A binder for this site on a Methanosarcinales acylphosphatase has to cover a long, largely nonpolar surface, built from helices and a few strands, while accommodating the charged side chains scattered along it. No experiment informs what follows: the structures and the binding effects are all computational predictions.

Target sequence: MQKLRFTIKGSKVHDAGYRVLLVNKALSLGVNNFNTFNTYINSTQAVIAIIEAGDEVIEEFKNFVLTFTPKEAIVEDISFEGYKSTVPPIERVMQAFQMEQWGKGIPILLRMLEGQDKMLEKQDSLIKVTEKGFADMKTGFREVKEEIHLVRDDFREMFMHEVSELRGEIAEIKATLSRMQEAE

Starting binder sequence: LEEYIRISEDEIAEAQSVLDQAERLYKKNRGTPDAGILFDIIITLRSILAYFKSAKASFEALQ

Co-folded model of the target and the binder:
């Protein structure tokens, strides 16, 4: 098993589909321990990828990173170095992507529901439709609102799980830094 | 949702404080065997910051 850190720098490497491209390749190779995230290095956009896998998989992933770039990306440098820290389960970055997608879409749905609620209130005061037809509309909007609440509950569960895990990682790092500082 | 934003802010502040400590130690330990370990710790802390900053932004958008 080998661990590598890839650093992809360029004027446009964020929001160009790089993280998705890298996660998908890692999944296709059967990689279980992988992370990728956006950062800045000396004010330059960077995408970091961290992988743990067997030597053959590492070489295939390395070749992929060196030869394939997203169409929208403007890459200026790609480097890699040995990595010594723990590489998290790939499920962590997959869950983070889910949260990002829901964060973009759910506010739009909530605004639509608020507008529909106001239209129903206005229609209720202006239109005498059959009681069944009006009740059916109210039920349908309630069902959509309930589904949005379930997505919010899923966010809560995923988030609180990761808070617990990441607090533990920070505590371990703090202990390590303290040992290093004292050994000086 | 405000609670989750606050939790994210607290974790960002804690992770940033630990990152500042790690960066100070990295500068003091350049050229030593510990430099590589400290750099990897810095990368890990930056990934944790990225996670919580993204989470905070998502919860703010849902508010």
């Amino acid at each position: 098993m080998q661990k590598l850190r890839f650093t992809i720098k360029g004027s446009k490497v964020h929001d160009a589909g790089y993280r998705v491209l890298l996660v998908n390749k890692a999944l296709s190779l059967g990689v279980n321990n992988f992370n990728t995230f956006n950062t800045y290095i000396n004010s330059t956009q960077a995408v970091i990828a961290i992988i743990e896998a067997g030597d053959e998989v590492i070489e295939e992933f390395k070749n992929f990173v060196l030869t394939f770039t997203p169409k929208e990306a403007i890459v200026e440098d790609i480097s890699f170095e040995g990595y010594k820290s723990t590489v998290p389960p790939i499920e962590r970055v997959m869950q983070a992507f889910q949260m990002e997608q829901w964060g973009k879409g759910i506010p739009i749905l909530l605004r639509m529901l608020e507008g529909q609620d106001k239209m129903l209130e206005k229609q209720d005061s202006l239109i005498k439709v059959t009681e069944k037809g009006f009740a059916d509309m109210k039920t349908g909007f309630r069902e959509v609102k309930e589904e949005i609440h379930l997505v919010r509950d899923d966010f809560r569960e995923m988030f609180m799980h990761e808070v617990s895990e990441l607090r533990g990682e920070i505590a371990e790092i703090k202990a390590t830094l303290s040992r290093m500082q004292e050994a000086e | 949702l405000e609670e989750y934003i606050r939790i994210s802010e607290d974790e960002i502040a804690e992770a940033q404080s630990v990152l500042d400590q790690a960066e100070r130690l990295y500068k003091k330990n350049r050229g030593t065997p510990d430099a590589g370990i400290l750099f990897d710790i810095i990368i890990t802390l930056r990934s944790i910051l990225a996670y919580f900053k993204s989470a905070k932004a998502s919860f703010e958008a849902l508010q």

The starting design, a 63-residue minibinder with two helices, is the first lead. Helix 1 runs along the target from Arg156 to Glu184, while helix 2 meets much of the same stretch and also reaches target Phe37, Tyr83 and Met99. Every mutation is in the binder, and each variant is made from the current lead and compared with it.

## Variant 1: Ser8Trp, Val18Thr, Ala22Pro

All three mutations fall in helix 1, where Ser8 grazes target Phe159, Val18 rests against target Lys174, and Ala22 meets target Leu177. Together they are predicted to weaken binding greatly, and the starting design is kept. The variant cannot be placed reliably on the target. Proline lacks the backbone NH needed for helical hydrogen bonding and is a plausible cause, but its effect cannot be separated from the others.

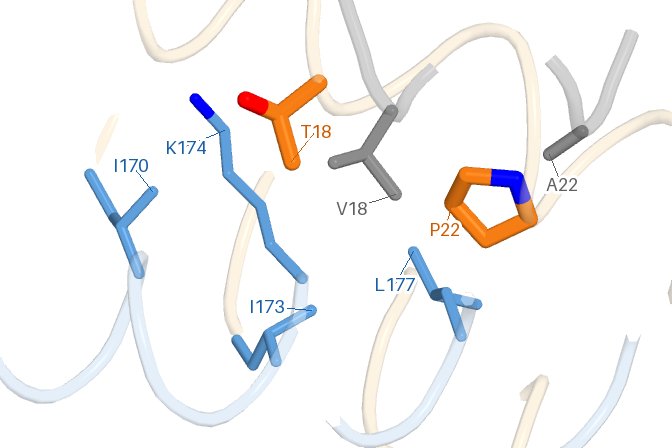
Val18Thr and Ala22Pro near target Ile170, Ile173, Lys174 and Leu177, with old side chains gray, new ones orange and target residues blue. Only one of the repeated predictions is pictured each time, with dashes for its possible hydrogen bonds; only those that persist from model to model count as bonds in the text.

## Variant 2: Ile37Phe

Binder Ile37, in helix 2, has only marginal contact with target Lys84. Phenylalanine here is expected to leave affinity about unchanged and is not retained. The ring reaches target Thr176 and Met180, but binder Ile41 loses target Ile173, so gain and loss may cancel.

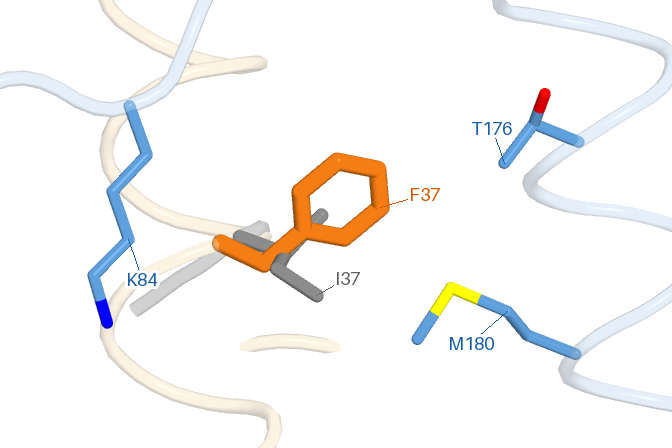
Ile37Phe with target Lys84, Thr176 and Met180.

## Variant 3: Gln21Tyr, Tyr51His

Gln21 in helix 1 lies against target Leu177 and hydrogen-bonds to target Gln181, while Tyr51 in helix 2 sits among target Ala96, Met99, Glu162 and Leu166. The double mutant is less likely to bind, by the model, and is set aside. No dependable bound structure emerges. Losing the glutamine amide could be responsible, as could placing a smaller, more polar ring in a mostly nonpolar pocket.

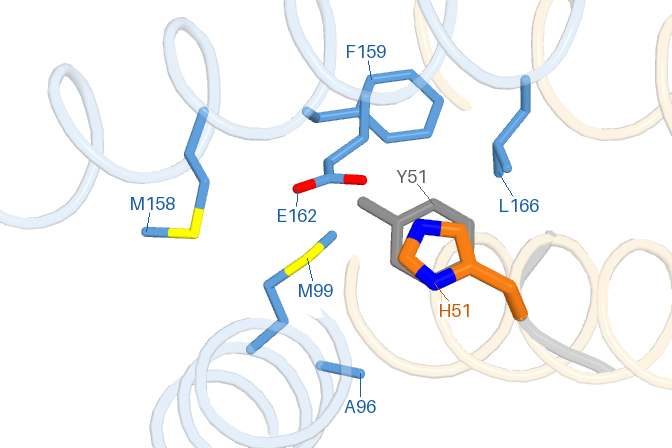
Tyr51His among target Ala96, Met99, Met158, Phe159, Glu162 and Leu166.

## Variant 4: Gln21Glu

Here Gln21, the neighbor of target Leu177 and Gln181, changes alone to an acid of nearly the same shape. This is expected to reduce affinity sharply, so glutamine stays. The binding geometry is too uncertain to assign contacts. A carboxylate cannot donate a hydrogen bond and is costly to remove from water, which suggests that the neutral amide matters here.

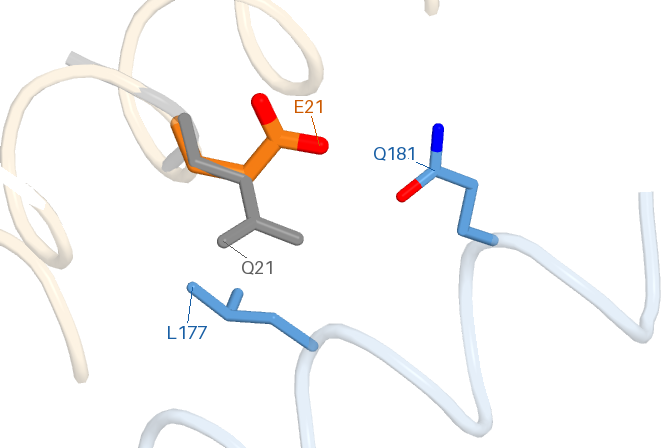
Gln21Glu beside target Leu177 and Gln181, with the variant superimposed on the earlier design's pose.

## Variant 5: Leu25Met, Ser58Met, Leu62Met

Leu25 in helix 1 contacts target Leu177 and Gln181. Near the end of helix 2, Ser58 only brushes target Met99, Glu100 and Gly103, while Leu62 touches target Ile106 and Phe155 and makes a backbone hydrogen bond to target Arg152. The three methionines are predicted to strengthen binding, and this variant becomes the current lead.

Met25 keeps the same partners. Met58 lies against target Met99, Trp102 and Phe155, and Met62 against target Ile106, Ile148, Val151 and Arg152. Elsewhere, binder Tyr51 gains a hydrogen bond to target Gln95. Long, flexible side chains probably cover nonpolar surface that was previously out of reach, although no single mutation can be credited.

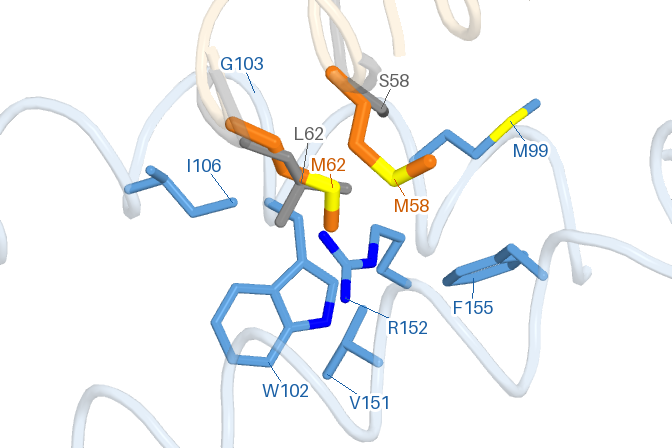
Ser58Met and Leu62Met with target Met99, Trp102, Ile106, Val151, Arg152 and Phe155, the old binder superimposed on the new pose.

## Variant 6: Glu14Val

Glu14 in helix 1 forms a salt bridge with target Lys174. The valine variant is about as good a predicted binder, and the lead is unchanged. Val14 gives up the ion pair and merely skims target Ile170. The bridge may contribute little because water competes well for both charges.

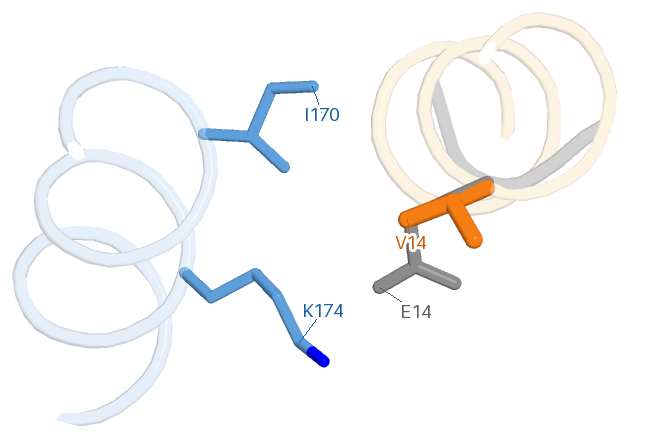
Glu14Val near target Ile170 and Lys174.

## Variant 7: Leu45Ile, Ala55Arg

In helix 2, Leu45 touches target Ile173, and Ala55 tucks against target Met99 and Phe159. The variant is expected to be a much weaker binder and is dropped. Both new residues keep those partners, and Arg55 adds a salt bridge to target Glu162. Contacts along helix 1 also change: binder Glu3 pairs with target Arg156, while binder Glu11 loses its bridge to target Arg167. The bulky arginine may shift the whole binder, though the branching of Ile45 close to the backbone could also contribute.

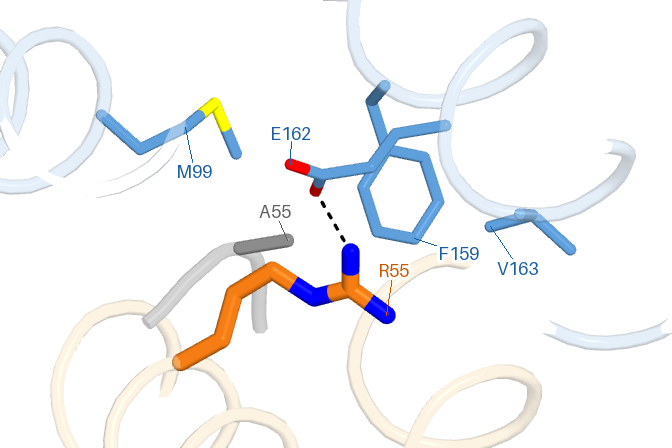
Ala55Arg with target Met99, Phe159, Glu162 and Val163.

## Variant 8: Ile7Val

Ile7 in helix 1 contacts target Phe159, Met160 and Val163. Shortening it by one carbon has no clear effect on predicted binding, and isoleucine is kept. Val7 loses only the methionine contact, which therefore appears dispensable.

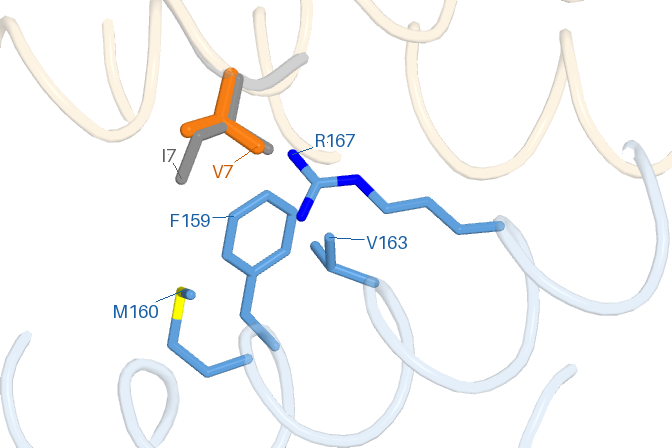
Ile7Val near target Phe159, Met160, Val163 and Arg167.

## Variant 9: Tyr4Phe

Tyr4 in helix 1 lies across target Arg156, Phe159 and Met160, hydrogen-bonding to the arginine. By the model, the phenylalanine variant is about equally likely to bind, so the lead stands. Phe4 touches the same residues without the hydrogen bond, implying that the hydroxyl adds little.

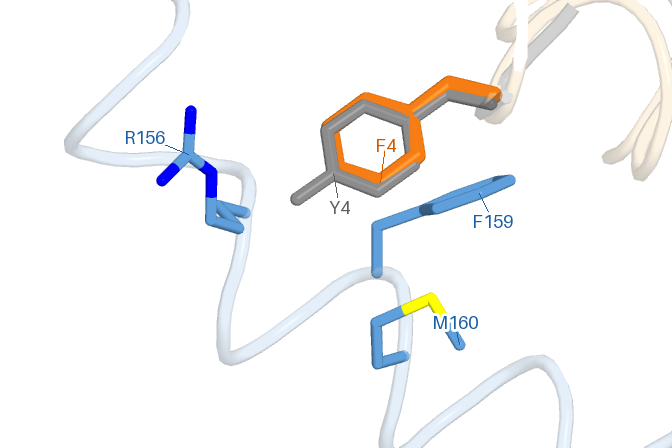
Tyr4Phe against target Arg156, Phe159 and Met160.

## Variant 10: Phe39Val, Tyr51Trp

Binder Phe39 in helix 2 rests on target Arg5. Farther along, Tyr51 contacts target Arg92, Gln95, Met99, Phe159, Glu162 and Leu166, with a hydrogen bond to Gln95. The pair of mutations is expected to enhance affinity, and both pass into the current lead.

Trp51 hydrogen-bonds to the backbone of target Arg92, and it trades target Gln95 for contacts with Ala96 and Met158. Val39 scarcely reaches target Arg5, while binder Asp40 gains a hydrogen bond to the backbone of target Ser85. The larger indole plausibly fills the pocket better while supplying an NH donor, but a contribution from Val39 is not excluded.

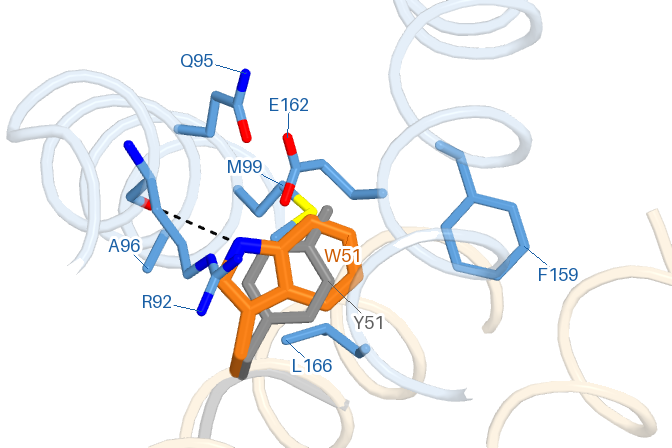
Tyr51Trp among target Arg92, Gln95, Ala96, Met99, Phe159, Glu162 and Leu166.

## Variant 11: Trp51Ile, Ala55Leu, Met58Thr

These positions occupy successive turns of helix 2: Trp51 in the pocket just described, Ala55 against target Met99 and Phe159, and Met58 against target Met99, Trp102 and Phe155. The result is a far poorer predicted binder and is not carried forward. Ile51 retains only target Ala96 and Leu166, Thr58 touches only target Gly103, and Leu55 finds no new partner. Lost packing at 51 and 58 is a likely cause, perhaps compounded by crowding at 55.

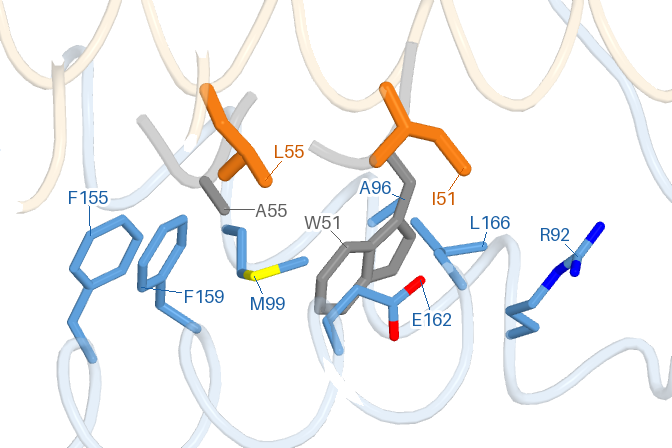
Trp51Ile and Ala55Leu with target Arg92, Ala96, Met99, Phe155, Phe159, Glu162 and Leu166.

## Variant 12: Asn29Asp

Asn29, at the end of helix 1, hydrogen-bonds to target Glu184. Predicted affinity is essentially unaltered by aspartate, which is not adopted. The mutation brings two negative charges together, perhaps tolerably because the target's last residue can move in solvent. A new hydrogen bond from binder Arg46 to target Thr39 may also compensate.

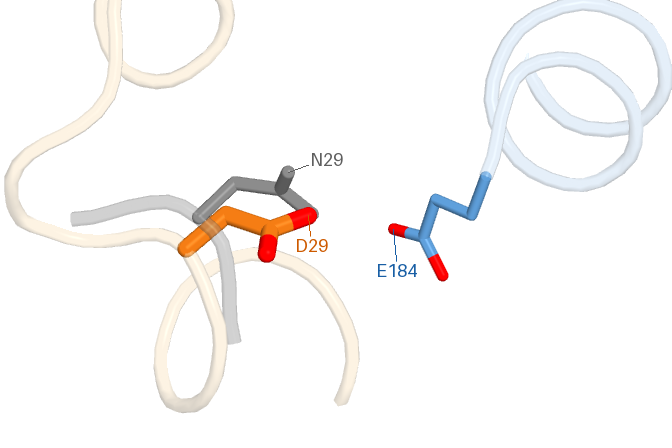
Asn29Asp beside target Glu184.

## Variant 13: Ala57Phe

Ala57 in helix 2 makes only glancing contact with target Gly103. With phenylalanine, the design is expected to be a stronger binder, and it becomes the current lead. The ring lies over target Glu100, Gly103 and Lys104, and binder Ser54 gains a hydrogen bond to that glutamate, although binder Trp51 loses target Ala96. Glycine probably leaves a shallow hollow on the target helix, where a ring can settle between the aliphatic stems of the charged residues.

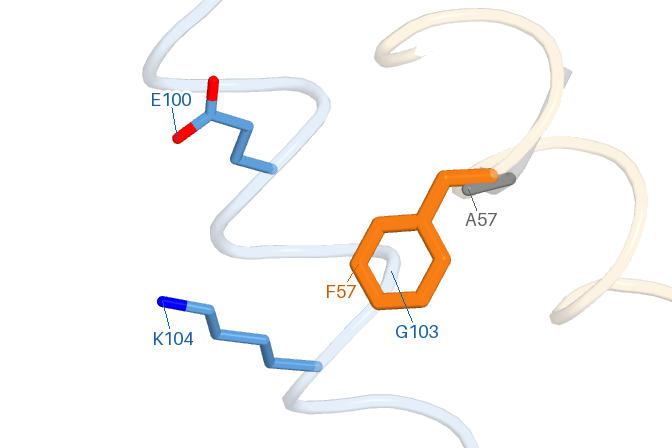
Ala57Phe with target Glu100, Gly103 and Lys104.

## Variant 14: Leu1Phe, Phe59Lys

Leu1, at the binder's N terminus, touches target Arg152, and Phe59 in helix 2 meets target Phe159. Changing both is predicted to weaken binding, so neither mutation is kept. Phe1 has no persistent partner, Lys59 contacts target Phe155 instead, and binder Ile7 and Ile41 lose some packing. Replacing an aromatic contact with a charge in nonpolar surroundings may be the main cost, but the two mutations are not separated.

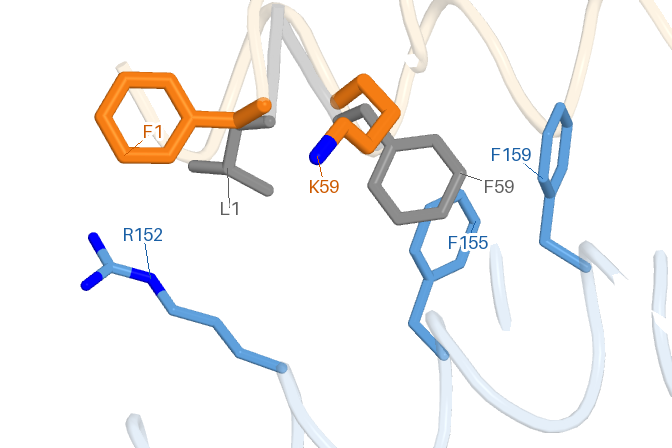
Leu1Phe and Phe59Lys near target Arg152, Phe155 and Phe159.

## Variant 15: Ala55Leu, Ala61Glu

Both alanines belong to helix 2, with Ala55 facing target Met99 and Phe159 and Ala61 facing target Gly103, Ile106 and Pro107. The model makes this variant much less likely to bind, and the alanines remain. Leu55 keeps the same neighbors, Glu61 loses target Ile106, and binder Trp51 loses target Met158. Excess bulk at 55, an acid against a nonpolar patch at 61, or both could account for the result.

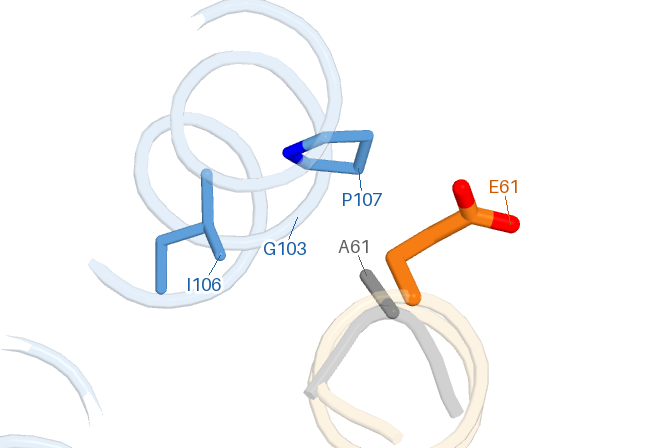
Ala61Glu with target Gly103, Ile106 and Pro107.

## Variant 16: Leu1Gln, Leu45His

The terminal Leu1 contacts target Arg152, and Leu45 in helix 2 contacts target Ile173. These polar replacements are expected to reduce affinity substantially and are discarded. Gln1 keeps its partner and adds a hydrogen bond to target Arg156, while His45 touches target Ile170 as well as Ile173. The contacts alone do not explain the decline, though burying a polar imidazole between isoleucines may be costly.

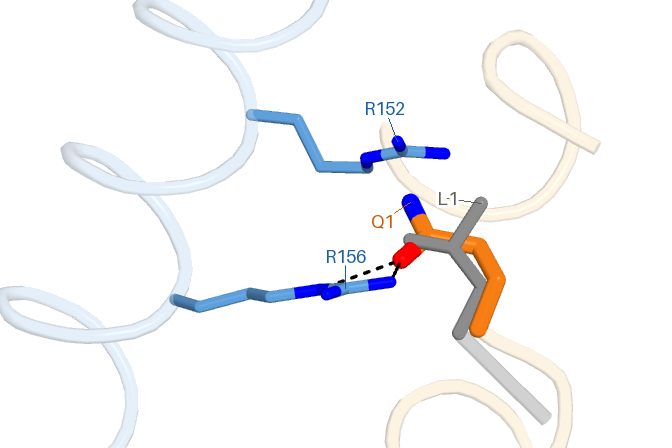
Leu1Gln near target Arg152 and Arg156.

## The final design

Variant 13 is the best design overall and a far better predicted binder than the starting one, with a confidently modelled interface. It carries Leu25Met, Phe39Val, Tyr51Trp, Ala57Phe, Ser58Met and Leu62Met.

Final binder sequence: LEEYIRISEDEIAEAQSVLDQAERMYKKNRGTPDAGILVDIIITLRSILAWFKSAKFMFEAMQ

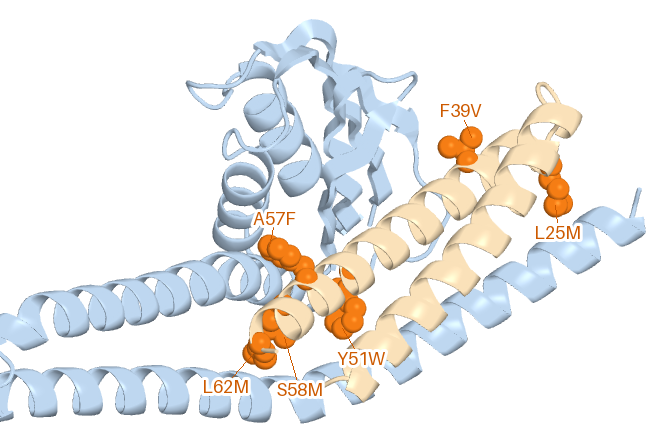
The whole final complex, with the target pale blue, the binder pale orange and side chains that differ from the start as orange spheres.

## What the target asks of a binder

The predictions favor broad nonpolar coverage from the last turns of helix 2. The clearest case is an aromatic ring at binder position 57, over target Gly103. Combined mutations also support tryptophan at 51, in the pocket lined by target Met99, Phe159 and Leu166, and methionines at 58 and 62, reaching toward target Trp102 and Val151. On helix 1, they favor a neutral glutamine at 21, beside target Gln181.

The best predicted binder also keeps alanine at 22, 55 and 61, leucine at 45 and phenylalanine at 59, although these positions change only alongside others. The binder's Tyr4 hydroxyl, the extra carbon of Ile7, and the polar contacts of Glu14 and Asn29 appear to matter little.

The predictions argue against an acid at 21 and, less directly, against proline within helix 1, bulk at 55, smaller side chains at 51 and 58, and polar or charged groups at 45, 59 and 61.